# Changing a minibinder against a bacterial MarR family regulator

The binder covers a largely helical surface on its target, a bacterial DNA-binding transcriptional regulator of the MarR family. Lysines, glutamines, aspartates and an arginine share this patch with threonines and aliphatic side chains.

Target sequence: MTAQITYNECIVFLLAKANQKAQKNLKKRMKSFGLTTVQGLILGAIYEDNGLTASEIGQRLVLDNATVSGVLDRLIDGGWITKKSDENDRRVQRILLTEQANASIVNELIQVRSDANEETMNNLSLEERVLLKRLLRDLE

The 87-residue minibinder starts as: SNEEKTEKLREIAEKFQKAYNLLKDSDLPRSVARDEALDALSIGVATINKSLDDGGKVDPILVLFALLNLFGIPDDETRAIIKEFAQ

Here is the predicted structure of the unmutated complex.
Amino acid sequence: MTAQITYNECIVFLLAKANQKAQKNLKKRMKSFGLTTVQGLILGAIYEDNGLTASEIGQRLVLDNATVSGVLDRLIDGGWITKKSDENDRRVQRILLTEQANASIVNELIQVRSDANEETMNNLSLEERVLLKRLLRDLE
Amino acid sequence: SNEEKTEKLREIAEKFQKAYNLLKDSDLPRSVARDEALDALSIGVATINKSLDDGGKVDPILVLFALLNLFGIPDDETRAIIKEFAQ
């Protein structure tokens, strides 16, 4: 067995190293913004589709219901989101950005994610970044 | 053995759930580290329980790798909080 080939050419290690860089860059920026990575992901989903239910958020982000509920409670306490009953079924709670969050802070959150992505891929050309994302999706 | 691995995972999940509940109800002031500890504990419990529900089909090592991929290595402060409440 050739351990040297395993280190430098093994896709598991290549992906782990890339993921560690991406996670570090995103987490650093989310923390300076006062958010965890999970909180940032959930806010991003709500920004893209205002009015999702907790179940829909969990399905989109592949998170269990208990985790989503706890994160939403903390985001409500932080003033980022509110719950509103569905017009057609009051037992259904839809998650909305607060006016303050929607006015400015969510746009900054999108820029934070863009900056983290750019730092992670800073050694790649624009064409290489597009190709990398496509190839990673093809591995699914 | 698979039964020993399953029982150890069950014990870890129960410990994490207890730590989550203690931390959630604690007087610890809000912080990113507190929230990150809650996120990590909750996702850890859910990941382990999913493995247990699948009849132990998911290797416990893969569960650990999934957690590391979602969070990376938690910051020192976050790890200290988890360690304190998971004792």

All structures and outcomes here come from computer prediction rather than laboratory measurement. Each step applies one or more changes to the template, the best design so far, and is judged against it.

## Arg30His

What happens when histidine replaces the binder's loop residue Arg30?

The change is predicted to be tolerated, with no clear gain or loss, so the template stays. Arg30 lies against target Asp77 and hydrogen-bonds to the target backbone at Arg74 and Asp77. His30 makes no lasting contact, while binder Asp39 gains packing against target Thr36. The arginine's contacts therefore appear dispensable.

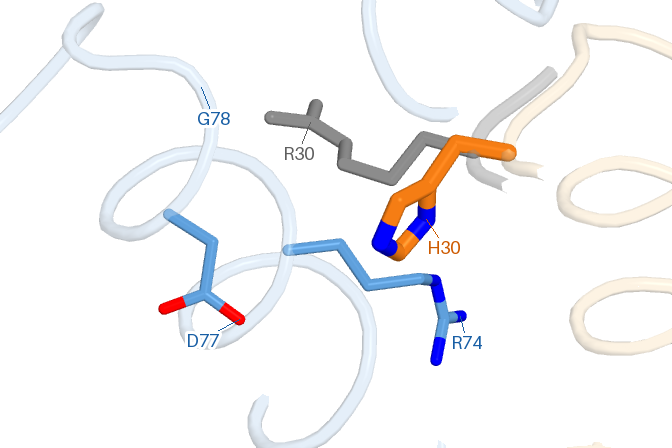
Arg30His, with the old side chain in gray, the new one in orange, and target Arg74, Asp77 and Gly78 in blue. Only one of the repeated predictions is pictured each time, with dashes for its possible hydrogen bonds; some don't hold up in repeat predictions, and the text doesn't count them.

## Leu38Trp

How does tryptophan fare in place of Leu38, in the binder's second helix?

It is predicted to be severely damaging. Leu38 rests against target Arg74, whose long side chain offers a packing surface as well as a charge. With tryptophan, the binder cannot be placed reliably on the target, perhaps because the double ring is too bulky for this spot.

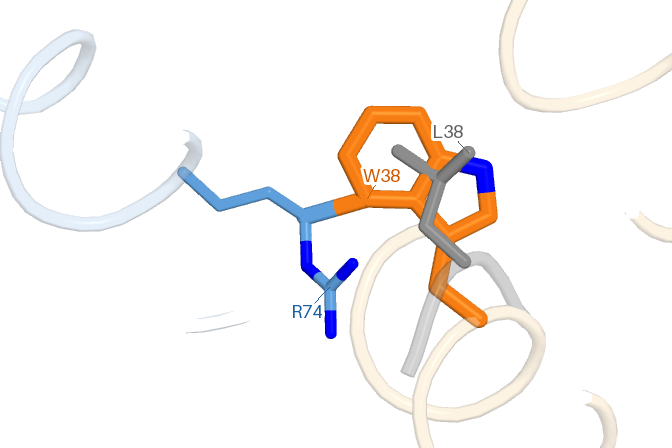
Leu38Trp beside target Arg74.

## Leu38Thr

What if binder Leu38 becomes threonine?

This step is predicted to be damaging. Thr38 still touches target Arg74, and binder Asp35 gains a salt bridge to that arginine. However, binder Tyr20 loses its hydrogen bond to it, and binder Asp39 and Ser42 stop packing against target Val38 and Thr67, respectively. A short, polar side chain may support the surrounding interface less well than leucine.

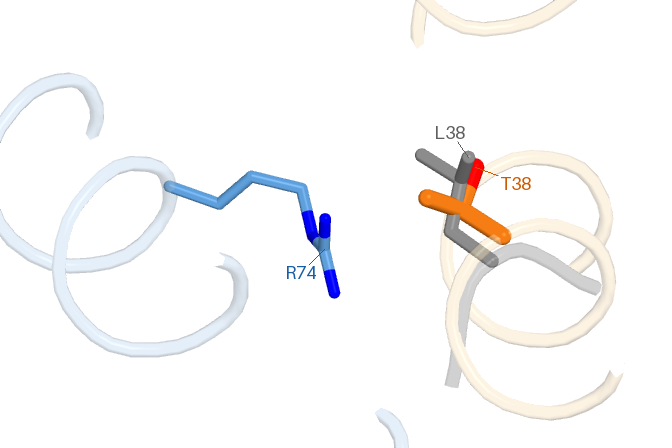
Leu38Thr next to target Arg74.

## Leu38Glu/Ile43Gln

What comes of placing glutamate at 38 and glutamine at 43 in the binder's second helix?

The pair is predicted to be highly damaging. In the template, Leu38 meets target Arg74 and Ile43 meets target Thr67, but the variant has no dependable binding arrangement. Although glutamate could in principle pair with arginine, losing nonpolar packing may cost more. Neither change can be blamed alone.

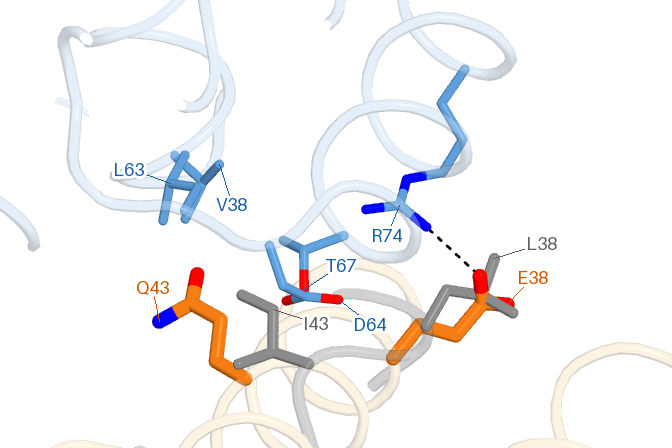
Leu38Glu/Ile43Gln among target Val38, Leu63, Asp64, Thr67 and Arg74.

## Ser42Asp

How does the second helix respond to aspartate in place of binder Ser42?

The prediction is that this is very damaging. Serine nestles against target Thr67, hydrogen-bonding to its side chain and backbone. With aspartate, the binder's position becomes uncertain. A larger, charged group probably fits poorly in such close quarters, and it lacks serine's ability to donate a side-chain hydrogen bond.

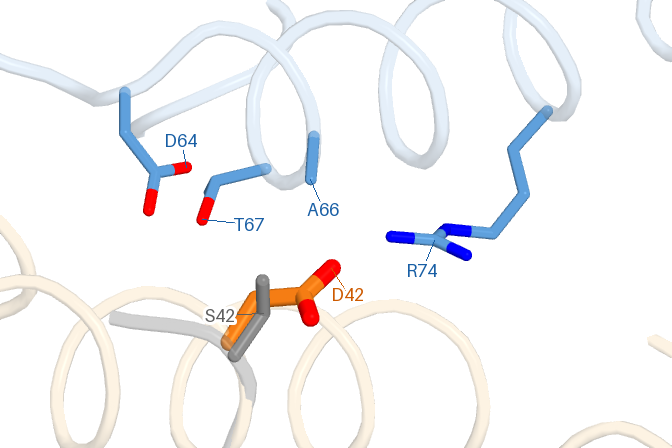
Ser42Asp with target Asp64, Ala66, Thr67 and Arg74.

## Glu36Arg

What does swapping binder Glu36 for arginine do?

This charge reversal is predicted to be severely damaging. Glu36 reaches from the second helix to form a salt bridge with target Lys27, whereas the arginine variant yields no convincing complex. The likely reason is that attraction turns into repulsion near target Lys27 and Lys31.

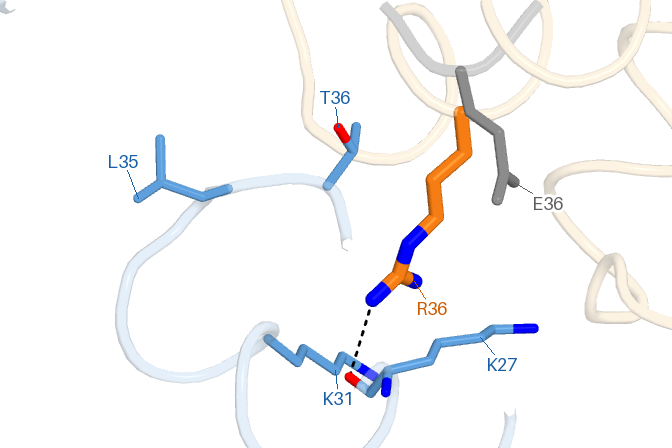
Glu36Arg near target Lys27, Lys31, Leu35 and Thr36.

## Ser42Ala/Leu70Ala

What if binder Ser42 and Leu70 both become alanine?

Together they are predicted to be strongly damaging. Ser42 hydrogen-bonds to target Thr67, while Leu70, in the third helix, only grazes target Gln23. The variant has no well-defined placement. Losing the serine hydroxyl is a plausible cause, though trimming the leucine could also disturb the binder's own packing.

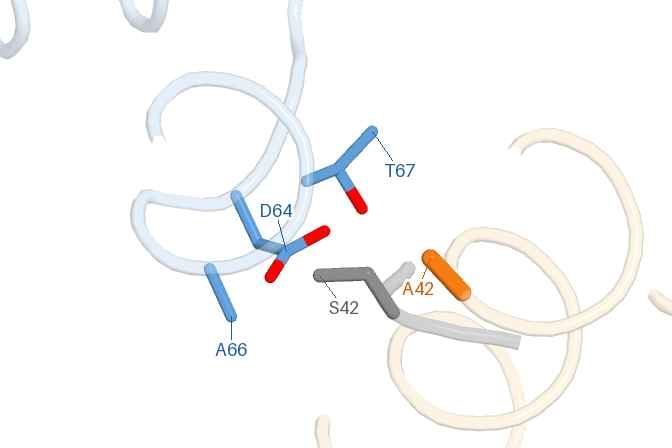
Ser42Ala beside target Asp64, Ala66 and Thr67.

## Tyr20Phe/Val32Phe

How do phenylalanines fare at binder positions 20 and 32, in the first and second helices?

The combination is predicted to be damaging. Without its hydroxyl, residue 20 gives up its hydrogen bond to target Arg74 and scarcely reaches it. Val32 sits against target Lys31 and Gly34, whereas Phe32 spreads over Lys27, Lys31, Leu35 and Thr36. The wider contact may fail to repay the lost bond, or the ring may itself be a poor fit.

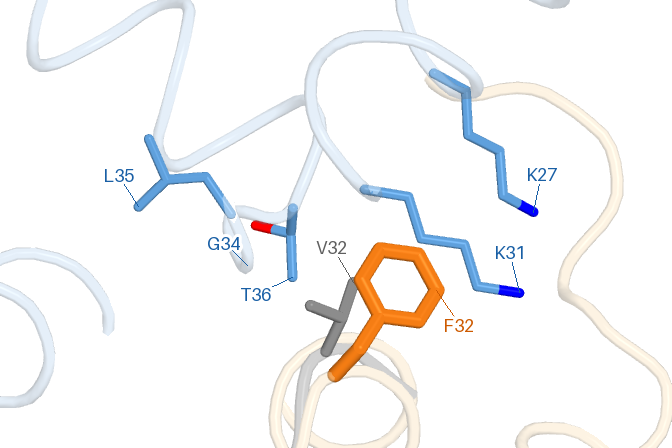
Val32Phe among target Lys27, Lys31, Gly34, Leu35 and Thr36.

## Glu36Gln/Asn69Glu

What follows when binder Glu36 becomes glutamine and Asn69 becomes glutamate?

This step is predicted to be damaging. The salt bridge to target Lys27 disappears, leaving Gln36 in faint contact with target Lys27 and Thr36. In the third helix, Asn69 brushes target Asn19 and Gln23, and Glu69 brushes only Asn19. Alongside Glu36Arg, this suggests that negative charge at 36 matters, although Glu69 may share the cost.

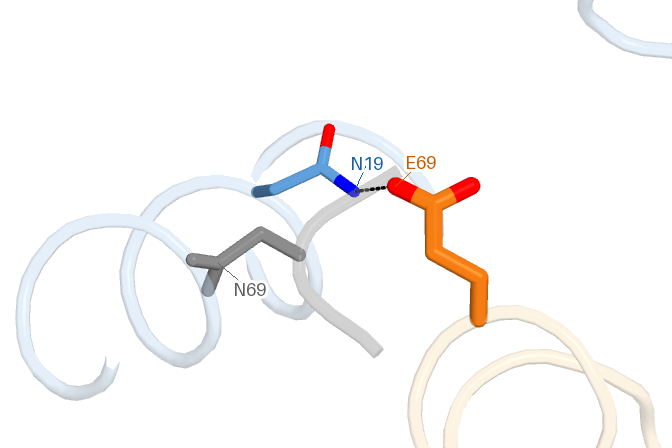
Asn69Glu near target Asn19, with the old binder laid onto the new pose.

## Asn21Asp/Leu38Phe

What is the effect of aspartate at binder position 21 together with phenylalanine at 38?

The pair is predicted to be advantageous, and it becomes the template. Residue 21, in the first helix, has no persistent target contact before or after. Phe38 lies against target Arg74 as leucine does, and binder Asp39 gains packing against target Thr36. A flat ring may suit the arginine while avoiding tryptophan's bulk, but an indirect contribution from Asp21 cannot be excluded.

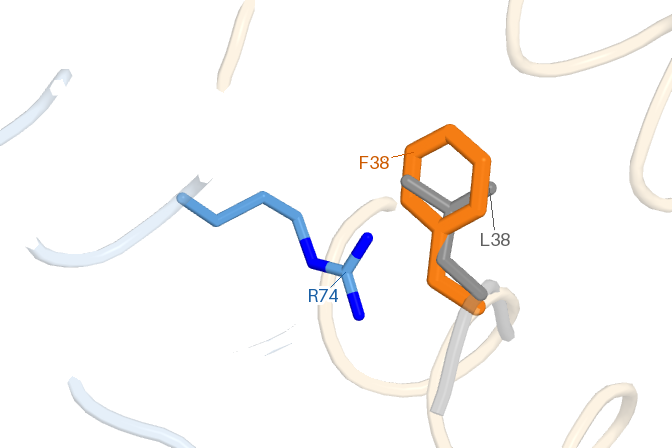
Leu38Phe alongside target Arg74.

## Asp39Ser/Ile43Met

How does the binder's second helix take serine at 39 and methionine at 43?

These changes are predicted to be highly damaging. Asp39 forms a salt bridge with target Arg74, hydrogen-bonds to Thr36 and rests against Thr36 and Val38, while binder Ile43 touches target Thr67. No trustworthy arrangement emerges for the variant. Short, neutral serine probably cannot fill aspartate's role, though methionine may also contribute.

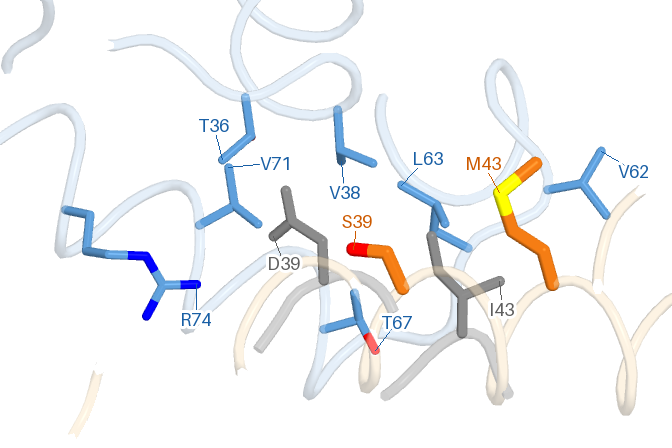
Asp39Ser/Ile43Met with target residues including Thr36, Val38, Thr67 and Arg74.

## Gly72Asp

What happens when Gly72, in the binder's third helix, becomes aspartate?

The change is predicted to be advantageous and joins the template. Glycine makes no consistent contact, whereas Asp72 hydrogen-bonds to target Gln20. Binder Ile43 also gains packing against target Leu63, and binder Ile73 against target Gln23, although the backbone of binder Asn69 loses its hydrogen bond to target Asn19. Offering glutamine a hydrogen-bond acceptor may help seat this end of the helix.

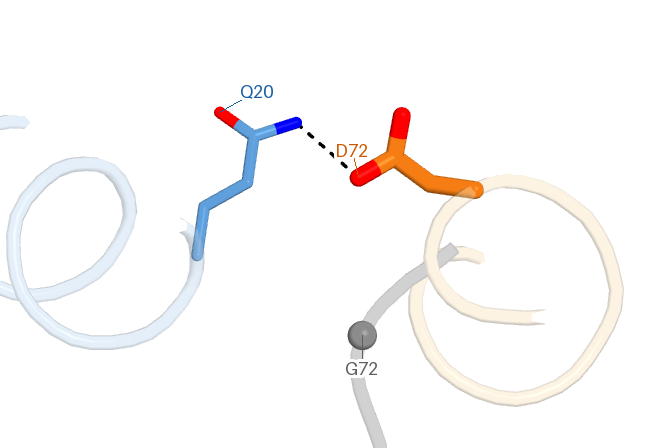
Gly72Asp and target Gln20, with the old binder superimposed on the new pose.

## Asp35Glu/Glu36Asp

What if the binder's neighboring acids, Asp35 and Glu36, trade identities?

The exchange is predicted to be severely damaging. In the template, Asp35 hydrogen-bonds to target Gln39 and leans on Arg74, while binder Glu36 pairs with target Lys27. The variant cannot be positioned with confidence. Since net charge is unchanged, side-chain reach probably matters at one or both positions.

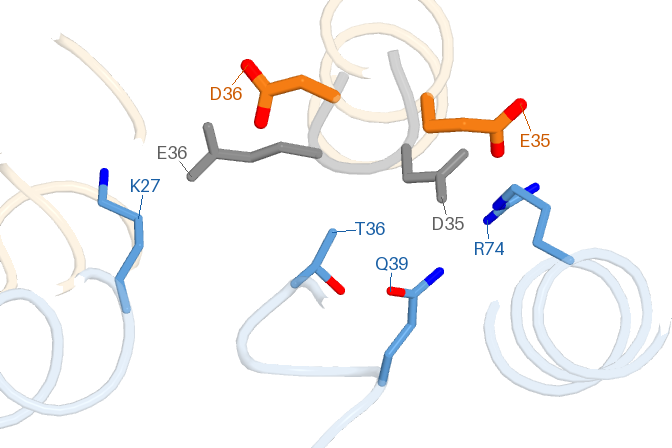
Asp35Glu/Glu36Asp laid onto the earlier design's pose, with target Lys27, Thr36, Gln39 and Arg74.

## Leu68Ala

How does alanine fare in place of Leu68, in the binder's third helix?

It is predicted to be damaging. Leu68 only skims target Ala16, yet with alanine that contact fades and the binder shifts. Binder Asp72 trades its hydrogen bond to target Gln20 for a salt bridge with Lys27, and binder Ile73 loses its packing against target Gln23 and its backbone hydrogen bond to Lys27.

Binder Asn69 gains a hydrogen bond to target Gln20, and binder Glu36 now touches target Thr36, but these apparently do not compensate. The leucine may help hold the helix in position.

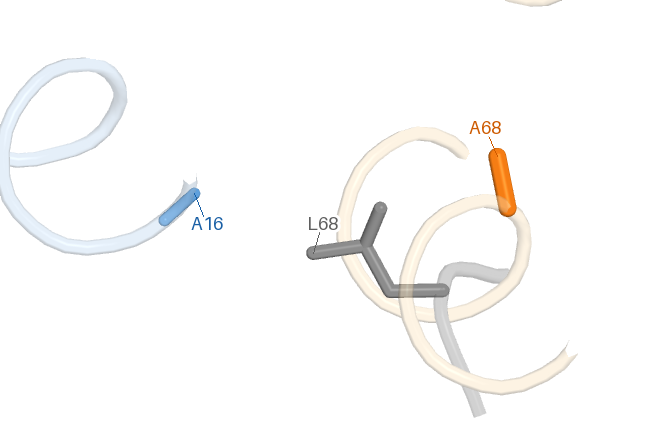
Leu68Ala near target Ala16.

## Ile43Glu/Asp75Glu

What results from glutamate at both binder positions 43 and 75?

The step is predicted to be very damaging. Ile43 lies against target Leu63 and Thr67, and the binder's loop residue Asp75 forms salt bridges with target Lys27 and Lys31. How the variant would sit is unresolved. A charge may be unwelcome in isoleucine's packing site, or the longer acid at 75 may align poorly with the lysines.

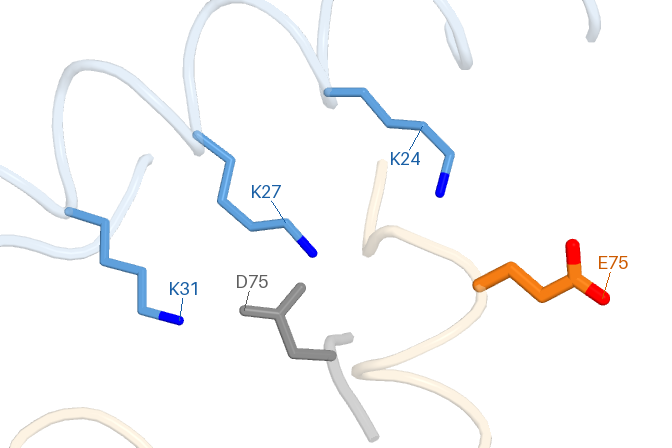
Asp75Glu overlaid on the earlier design's pose, with target Lys24, Lys27 and Lys31.

## Ile73Leu/Pro74Leu

What do leucines do at 73 and 74, where the binder's third helix runs into a loop?

They are predicted to be advantageous, and both are kept. Leu73 retains isoleucine's contact with target Gln23 and its backbone hydrogen bond to Lys27, and also reaches Gln20. Leu74, like proline, hardly meets target Lys27. The backbone of binder Asn69 gains a hydrogen bond to target Gln20, while binder Val32 and Ile43 lose packing against target Lys31 and Leu63, respectively. Leucine's shape at 73, a backbone freed of proline at 74, or both may improve the fit around Gln20.

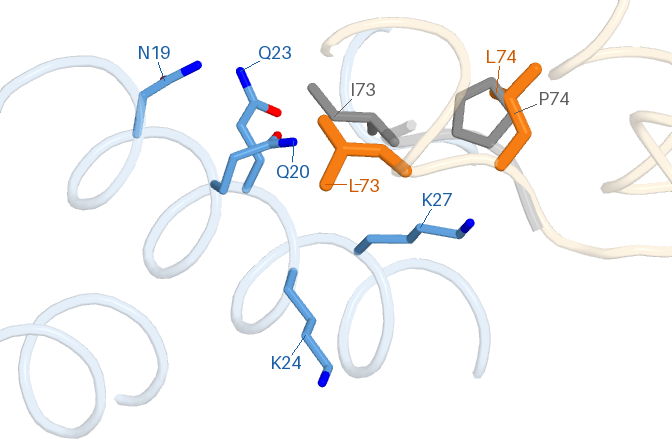
Ile73Leu/Pro74Leu with target Asn19, Gln20, Gln23, Lys24 and Lys27.

## The changes taken together

The best design overall carries Asn21Asp/Leu38Phe/Gly72Asp/Ile73Leu/Pro74Leu. Relative to the start, this set is predicted to be highly advantageous, and its interface is modelled with confidence.

Final sequence: SNEEKTEKLREIAEKFQKAYDLLKDSDLPRSVARDEAFDALSIGVATINKSLDDGGKVDPILVLFALLNLFDLLDDETRAIIKEFAQ

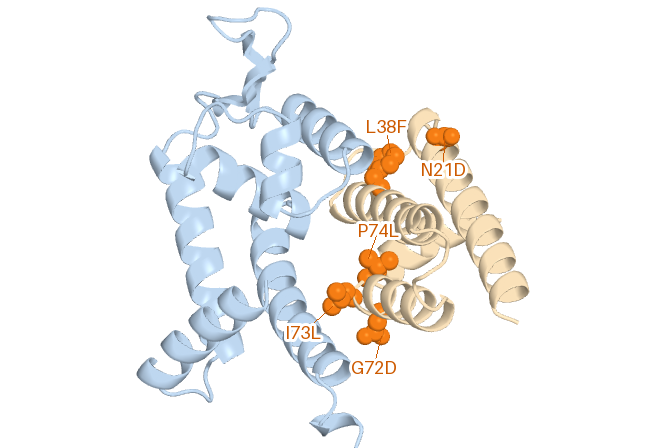
The whole final complex, with the target in pale blue, the binder in pale orange, and side chains that differ from the start as orange spheres.

## What does this target want from a binder?

The predictions favor a second helix with precisely placed acids: binder Asp35 for target Gln39, Glu36 for target Lys27, and Asp39 for target Thr36 and Arg74. They also favor a small hydroxyl at 42 and nonpolar isoleucine at 43, both against target Thr67. Around target Arg74, the preferred design has Tyr20 for hydrogen bonding and Phe38 for packing. Evidence for Tyr20, Asp35, Phe38, Asp39 and Ile43 comes from contacts and paired changes, so their individual importance is less certain.

Along the binder's third helix and the following loop, the predictions favor leucine at 68, an aliphatic side chain at 73 against target Gln20 and Gln23, and Asp75 facing target Lys27 and Lys31. Aspartate is preferred to glycine at 72, although its bond to target Gln20 is not among the final design's main contacts.

They argue against tryptophan or threonine at 38, aspartate at 42 and positive charge at 36. They also suggest caution about resizing the interface acids, making 43 polar, or trimming a residue merely because it makes little contact with the target.